A nanobody against a viral metal-dependent phosphohydrolase

The starting design is a 126-residue nanobody that lays all three CDRs across several helices and an adjoining loop of its target, a viral metal-dependent phosphohydrolase. Every structure and every verdict on binding here comes from computation, with no experiment behind it.

Target sequence: MLDLEKRAEAYATEKHKGQKYGEHDYIYHLRQVVENVIKRNQGHPLLSTLIAIAWLHDVLEDTDTTYKELEREFGTAVAFCVARLSKHPDLSYQEYMELIVAAALAREVKICDTMANMVESIKSGNAKGLVKYPRQLTILVTGVYYE

Starting nanobody: QVQLVESGGGLVQAGDSLRLSCAASGRTFIKHNMAWFRQAPGKEREFVAAILWLWGPTYYADSVRGRFTISKDNAKNTVNLRMNSLKSEDTAIYYCAAGNDPPSDGTFRPEEFDYWGQGTQVTVSS

Computed backbone of the complex, before any changes:
């Protein structure tokens, strides 16, 4: 309970067990996102919180994890940001992106996630990702949605 | 622009049930945390119940836990408060509210909500 980052890593590792990210285990993707968070946020007073959100950012979307479980295990700030980062069929892509931009910690994690996905799209030659992720990154960095 | 309209208030006897509804304009409760507050004469507005937007966790004040249930109906664009086992202490104007801020320390305060309805009166006679 003393090391938020390690608890988040352990939780995400277990919840994503067996899940793949291309040819890799899903934890590979999560490590890339966390590395981006660390590189971009040296000295940030909430760096440990950002790292925890990065580890956990897909557990609501991809696993049987519930919001109440996240809140109990990691607190309201982490749970709220993970929820903000989770896609929902009732939200348009524009609404989803605008809600993320409005939440500073979620926004930073999403920038780092988008960067990781863009790098992997380059490595794999994924044409859809090579169109999607530069545009998504521009929206996140500028805070302005555009088509 | 967020518009909230409460309905369902009235006069009831202690022990009765009531159901309040809050009709929301546009995509309000898809995009917002929704809450009910109440204000008794001579008192400050107090938290009753909240439902956080799409992922839907619910929260209740201790005084109503187990008696009141907050829910939302996406098809009707409404947030509902079912109030069972009503007490005279529940007499108040009930307000629907919408906001995007998370509560601090699990506590909900009026300052965390940007949009408010006009209120609906609930009176519980003993």
């Amino acid at each position: 309970m003393l090391d938020l980052e390690k608890r988040a890593e352990a939780y995400a590792t277990e919840k994503h067990k067996g899940q793949k990210y291309g040819e890799h285990d899903y934890i590979y993707h999560l490590r890339q996102v966390v590395e981006n968070v660390i590189k971009r946020n040296q000295g940030h007073p909430l760096l440990s919180t950002l790292i925890a959100i990065a580890w956990l950012h897909d557990v609501l979307e991809d696993t049987d994890t519930t919001y109440k479980e996240l809140e109990r295990e990691f607190g309201t700030a982490v749970a709220f940001c993970v929820a903000r980062l989770s896609k929902h069929p009732d939200l348009s892509y524009q609404e989803y992106m605008e809600l993320i931009v409005a939440a500073a910690l979620a926004r930073e994690v999403k920038i780092c996630d988008t960067m990781a996905n863009m790098v992997e799209s380059i490595k794999s030659g994924n044409a859809k990702g090579l169109v999607k992720y530069p545009r998504q990154l521009t929206i996140l960095v500028t805070g302005v949605y555009y088509e | 622009q967020v518009q909230l309209v409460e309905s369902g208030g009235g006069l009831v006897q202690a022990g009765d049930s009531l159901r309040l509804s809050c009709a929301a304009s546009g995509r309000t409760f898809i995009k917002h945390n929704m809450a009910w507050f109440r204000q008794a004469p001579g008192k400050e507005r107090e938290f009753v119940a909240a439902i956080l937007w799409l992922w839907g966790p619910t929260y209740y004040a201790d005084s109503v836990r187990g008696r009141f249930t907050i829910s939302k109906d996406n098809a009707k664009n409404t947030v509902n408060l079912r109030m069972n086992s009503l007490k005279s202490e529940d007499t108040a104007i009930y307000y629907c509210a919408a906001g995007n801020d998370p509560p601090s320390d699990g506590t909900f305060r009026p300052e965390e909500f940007d949009y408010w309805g006009q209120g609906t009166q609930v009176t519980v006679s003993s």

Numbering runs sequentially along each chain, without an antibody scheme. In CDR1, Arg27 and Lys31 meet target Glu95, the arginine through a salt bridge. In CDR2, Leu52 and Pro57 lean on target Tyr67, Leu54 lies against target His88 and Leu91, Trp55 covers target Leu60, Ala83 and Ser86, and Tyr59 hydrogen-bonds to target Glu71. In CDR3, Asn100, Pro102 and Pro103 reach target Arg84, Phe80 and Thr76, respectively. Each variant makes swaps in the best nanobody so far, the template, and is judged against it.

The first variant is Pro57Ala, at the CDR2 proline resting on target Tyr67. It is predicted to destabilize the complex and is dropped. Alanine still reaches the tyrosine, so the contacts do not explain the loss.

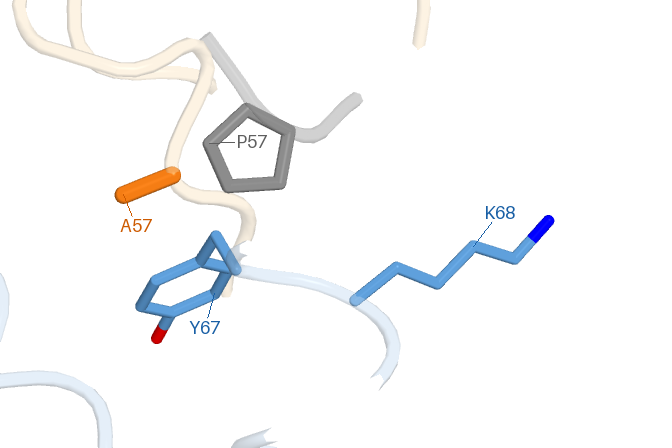
Pro57Ala beside target Tyr67 and Lys68, with the old side chain gray, the new one orange and target residues blue. In every panel, a dashed line is a polar contact in that particular model; the discussion ignores those that don't recur across predictions.

Next is Lys31Ile/Asn33His/Pro57Thr. Lys31 lies against target Glu95, Asn33 grazes target Phe80, and Pro57 sits on target Tyr67. The variant is superior by the score and becomes the template. Neither Ile31 nor His33 holds a steady contact, while Thr57 shifts to target Lys68. CDR1 also rearranges: Arg27 trades target Asp90 and Glu95 for a salt bridge to Glu98, and the nanobody's Phe29 settles against both glutamates. That new seating may be the benefit, but no single swap can be credited.

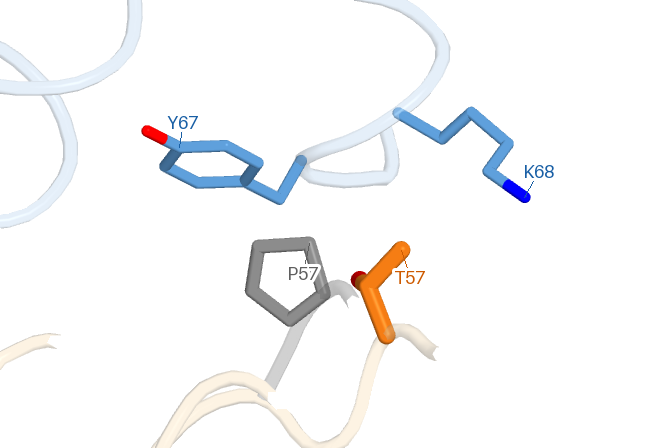
Pro57Thr with target Tyr67 and Lys68.

Phe29Leu/Thr57Val/Pro102Thr alters all three loops. Phe29 spans target Glu95, Glu98 and Leu99, Thr57 touches target Lys68, and Pro102 bridges target Thr76 and Phe80. The combination is predicted to be strongly deleterious. Val57 adds target Tyr67 and Thr102 meets target Phe80 and Cys81, but Leu29 retains only Glu95, and the backbone hydrogen bond from nanobody Thr58 to target Lys68 disappears. The losses plausibly outweigh the new packing.

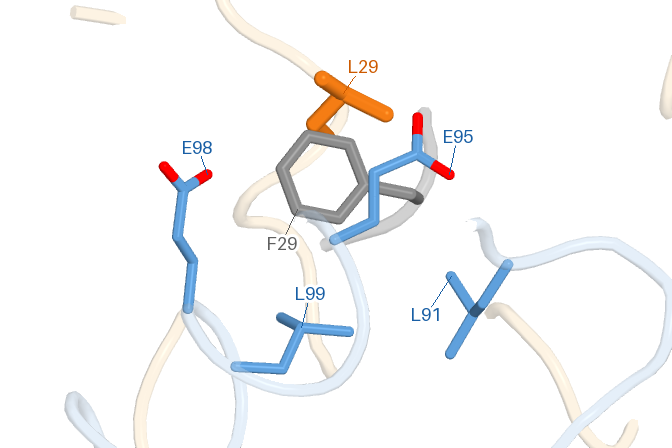
Phe29Leu with target Leu91, Glu95, Glu98 and Leu99.

Pro102Ala alone removes the CDR3 ring that contacts target Thr76 and Phe80. This swap is predicted to be neutral, and the template stays. Alanine keeps the Phe80 contact, which suggests that neither the ring nor its packing against Thr76 matters much.

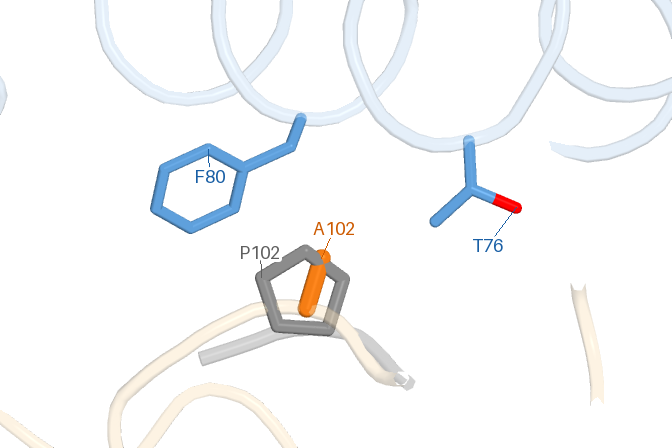
Pro102Ala beside target Thr76 and Phe80.

In Ile30Leu/Thr57Met/Pro102Val, the outgoing isoleucine only brushes target Leu99, the threonine touches target Lys68, and the proline rests on target Thr76 and Phe80. By the score, the result is far inferior. Leu30 stays marginal, Met57 adds target Tyr67, and Val102 reaches target Phe80, Cys81 and Arg84. Meanwhile the nanobody's Phe29 loses Leu99, and its Leu54 and Thr58 lose their backbone hydrogen bonds to the target. The bulkier side chains may push the loops out of register.

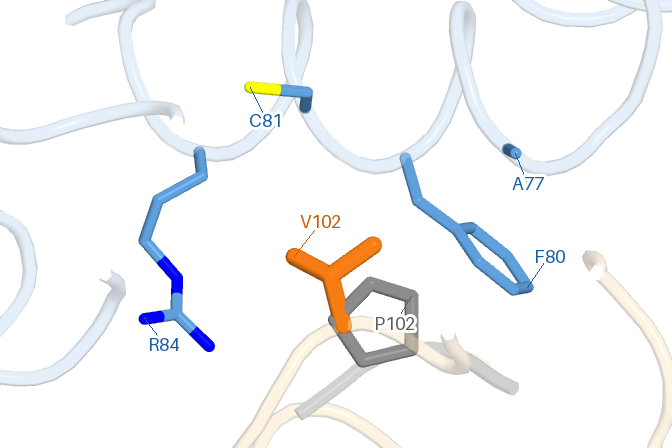
Pro102Val with target Ala77, Phe80, Cys81 and Arg84, the old binder laid onto the new pose.

Thr57Ala/Pro102Ala/Gly106Thr trims the residue on target Lys68 and the one on target Thr76 and Phe80, and replaces a CDR3 glycine that skims Thr76. It is predicted to stabilize the complex and is carried forward as the template. Ala57 keeps Lys68, Ala102 keeps Phe80, Thr106 lightly touches target Glu71 and Thr76, and nanobody Tyr59 gains packing against Lys68. Since Pro102Ala was neutral alone, the gain probably involves one or both of the other swaps. Alanine at 57 lost to proline earlier, so its value may depend on context.

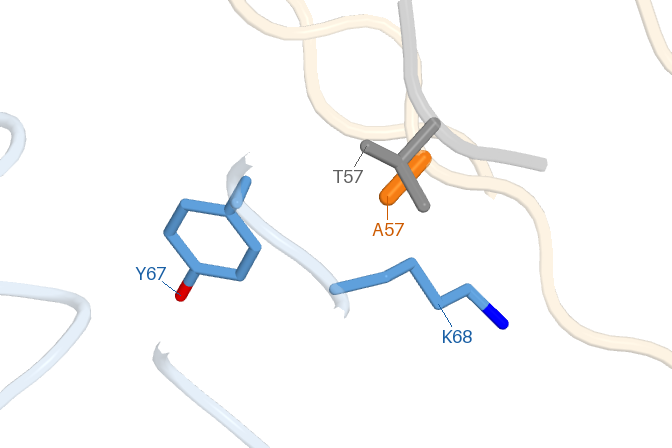
Thr57Ala next to target Tyr67 and Lys68.

Phe29His/Asp105Arg/Thr106Lys changes the ring lying across target Glu95, Glu98 and Leu99, plus two CDR3 residues at the fringe of target Thr76, the latter also near Glu71. The set is predicted to be severely damaging. No reliable binding arrangement emerges, so there are no new contacts from which to read a cause.

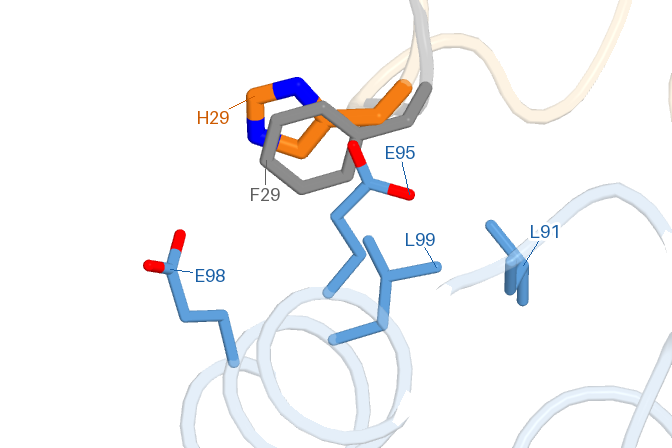
Phe29His with target Leu91, Glu95, Glu98 and Leu99, the variant laid onto the earlier design's pose.

Leu54Phe enlarges the CDR2 residue that nestles against target His88 and Leu91 and makes a backbone hydrogen bond to the histidine. The swap is predicted to be deleterious. Phenylalanine preserves those interactions, but its neighbor Trp55 loses contact with His88, perhaps because the larger ring crowds this corner.

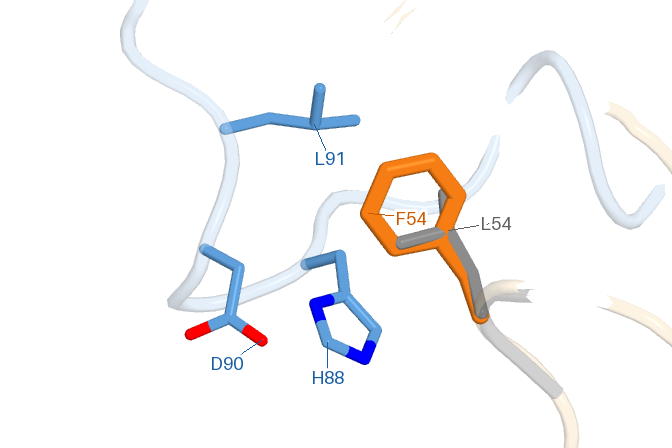
Leu54Phe against target His88, Asp90 and Leu91.

Phe29Leu/Leu52Arg/Asn100Gly replaces the ring on target Glu95, Glu98 and Leu99, the leucine on target Tyr67, and the asparagine with a backbone hydrogen bond to target Arg84. It is predicted to destabilize the complex greatly. Arg52 keeps Tyr67 and forms a salt bridge with target Glu71, but nanobody Tyr59 stops packing there. Leu29 and Arg27 in CDR1 both lose Glu98, and Gly100 no longer bonds to Arg84. The new ion pair apparently cannot repay these scattered losses.

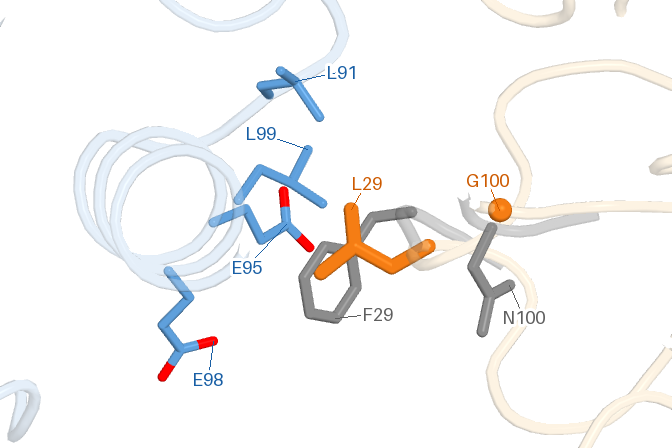
Phe29Leu and Asn100Gly, with target Leu91, Glu95, Glu98 and Leu99.

Phe29Met, on its own, puts a flexible chain where the ring covers target Glu95, Glu98 and Leu99. This variant is far inferior by the score. Methionine holds only Glu95, so hydrophobicity alone seems insufficient; a broad, flat face is probably needed to span this turn of helix.

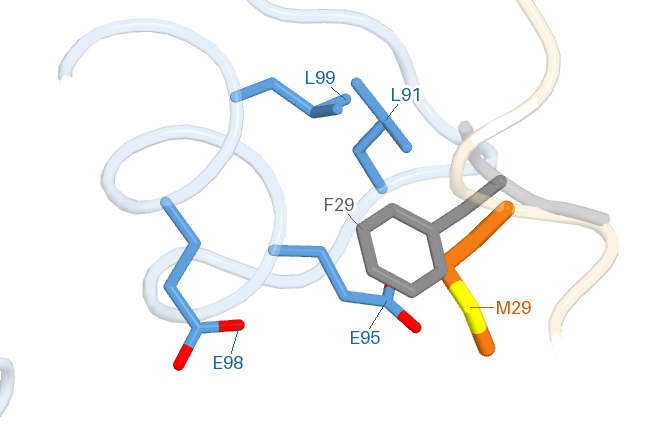
Phe29Met facing target Leu91, Glu95, Glu98 and Leu99.

Leu54Asp/Ala57Thr/Asp101Ala involves the leucine on target His88 and Leu91, the alanine on target Lys68, and a CDR3 aspartate just within reach of target Phe80 and Arg84. Together the swaps are predicted to be highly deleterious. Asp54 still touches His88 but loses Leu91 and the backbone hydrogen bond. Thr57 keeps Lys68, although neighboring Thr58 loses its bond there, and Ala101 only grazes Phe80. A carboxylate in a hydrophobic seat is a likely culprit, though it is not isolated here.

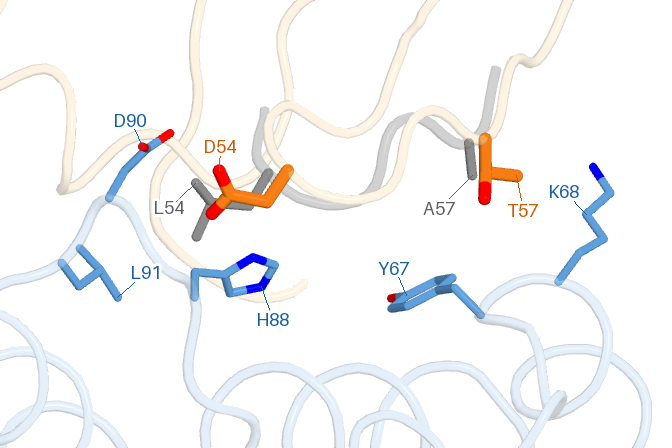
Leu54Asp and Ala57Thr with target Tyr67, Lys68, His88, Asp90 and Leu91.

Phe29Leu now comes alone, again replacing the ring over target Glu95, Glu98 and Leu99. It is predicted to be very damaging. Leucine reaches only Glu95, and nanobody Trp55 slips off target Tyr67. This swap could therefore explain much of the decline in both earlier combinations that contain it.

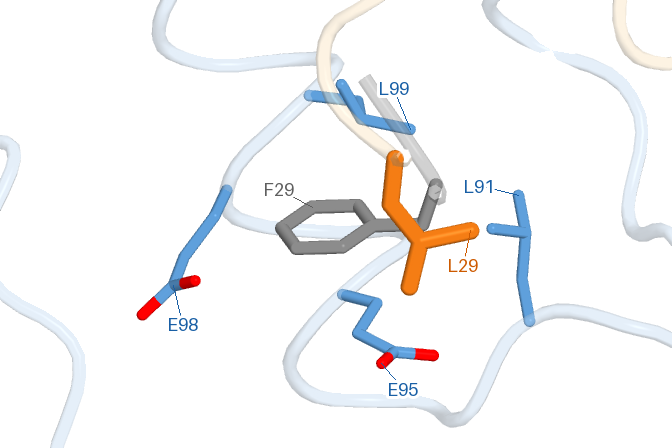
Phe29Leu alongside target Leu91, Glu95, Glu98 and Leu99.

Leu52Phe/Leu54His/Ser104Thr puts rings in place of the leucines on target Tyr67 and on target His88 and Leu91, and changes a serine that brushes target Thr76. The score ranks it far inferior to the template. The model finds no dependable pose, so crowding in CDR2 is only a guess.

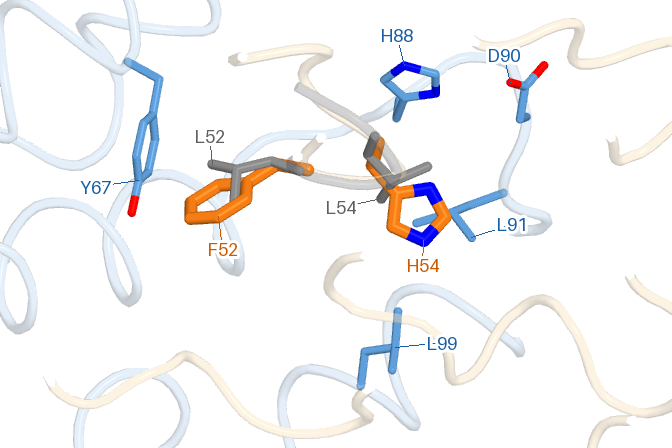
Leu54His and Leu52Phe with target Tyr67, His88, Asp90, Leu91 and Leu99.

Phe29Tyr adds a hydroxyl to the ring on target Glu95, Glu98 and Leu99. It is predicted to be tolerated, without clear gain, and the template keeps phenylalanine. Tyrosine packs against Glu95 and Leu99 and hydrogen-bonds to Glu98, while nanobody Arg27 loses its salt bridge to that glutamate. The ring seems to preserve the fit, with one polar interaction traded for another.

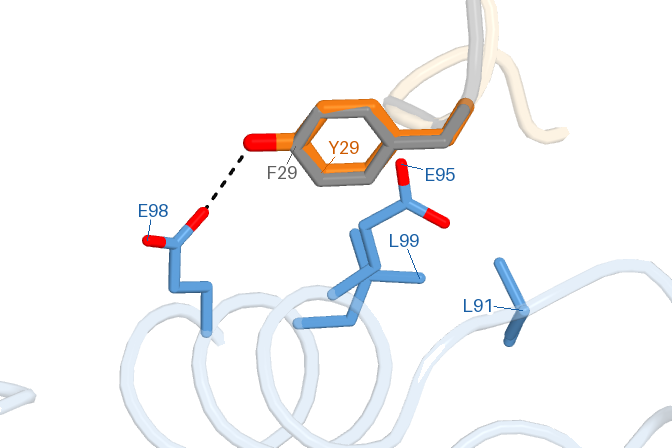
Phe29Tyr among target Leu91, Glu95, Glu98 and Leu99.

Asp101Asn removes the charge from the CDR3 residue that skirts target Phe80 and Arg84. The swap is predicted to be advantageous and is kept. Asn101 is just as peripheral, but nanobody Ile30 now packs against target Leu99, and nanobody Thr106 against target Glu71. Local contacts do not explain the gain, which may reflect a subtle reseating of the loops.

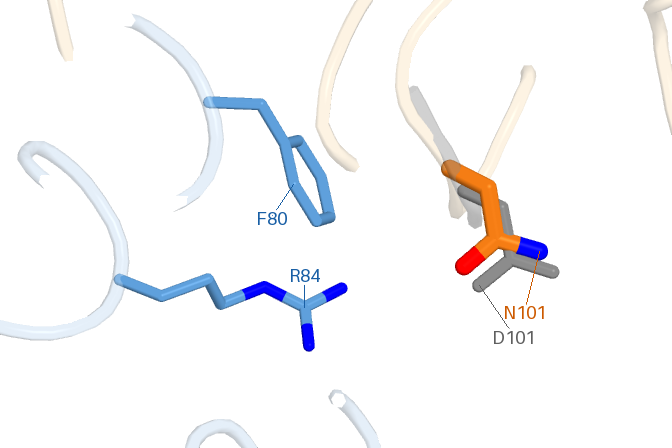
Asp101Asn near target Phe80 and Arg84.

That variant is the best overall, far superior to the start by the score and with a confidently predicted interface. Relative to the start, it carries Lys31Ile/Asn33His/Pro57Ala/Asp101Asn/Pro102Ala/Gly106Thr.

Final nanobody: QVQLVESGGGLVQAGDSLRLSCAASGRTFIIHHMAWFRQAPGKEREFVAAILWLWGATYYADSVRGRFTISKDNAKNTVNLRMNSLKSEDTAIYYCAAGNNAPSDTTFRPEEFDYWGQGTQVTVSS

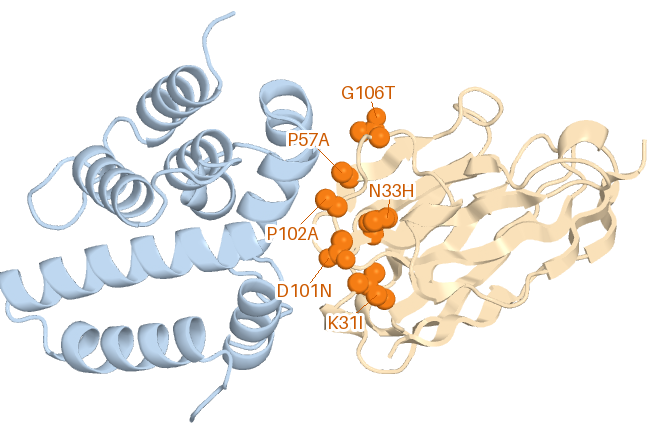
The whole final complex, with the target pale blue, the nanobody pale orange and side chains that differ from the start as orange spheres.

For this target, the predictions favor phenylalanine or tyrosine at nanobody position 29, across target Glu95, Glu98 and Leu99; leucine and methionine are poor substitutes. In CDR2 they favor leucine at 54 against target His88 and Leu91. The best model also retains Leu52 on target Tyr67, the broad footprint of Trp55, and hydrogen bonds from Thr58, Tyr59 and Asn100 to target Lys68, Glu71 and Arg84, though none of these is tested alone. Small side chains suffice at nanobody positions 57 and 102, and neutral asparagine is preferred to aspartate at 101.

The predictions discourage extra bulk at nanobody position 54 and, less certainly, a charge there or beta-branched residues at 102. They also warn against gaining a side-chain contact at the expense of the aromatic packing in CDR1 or the backbone hydrogen bonds in CDR2.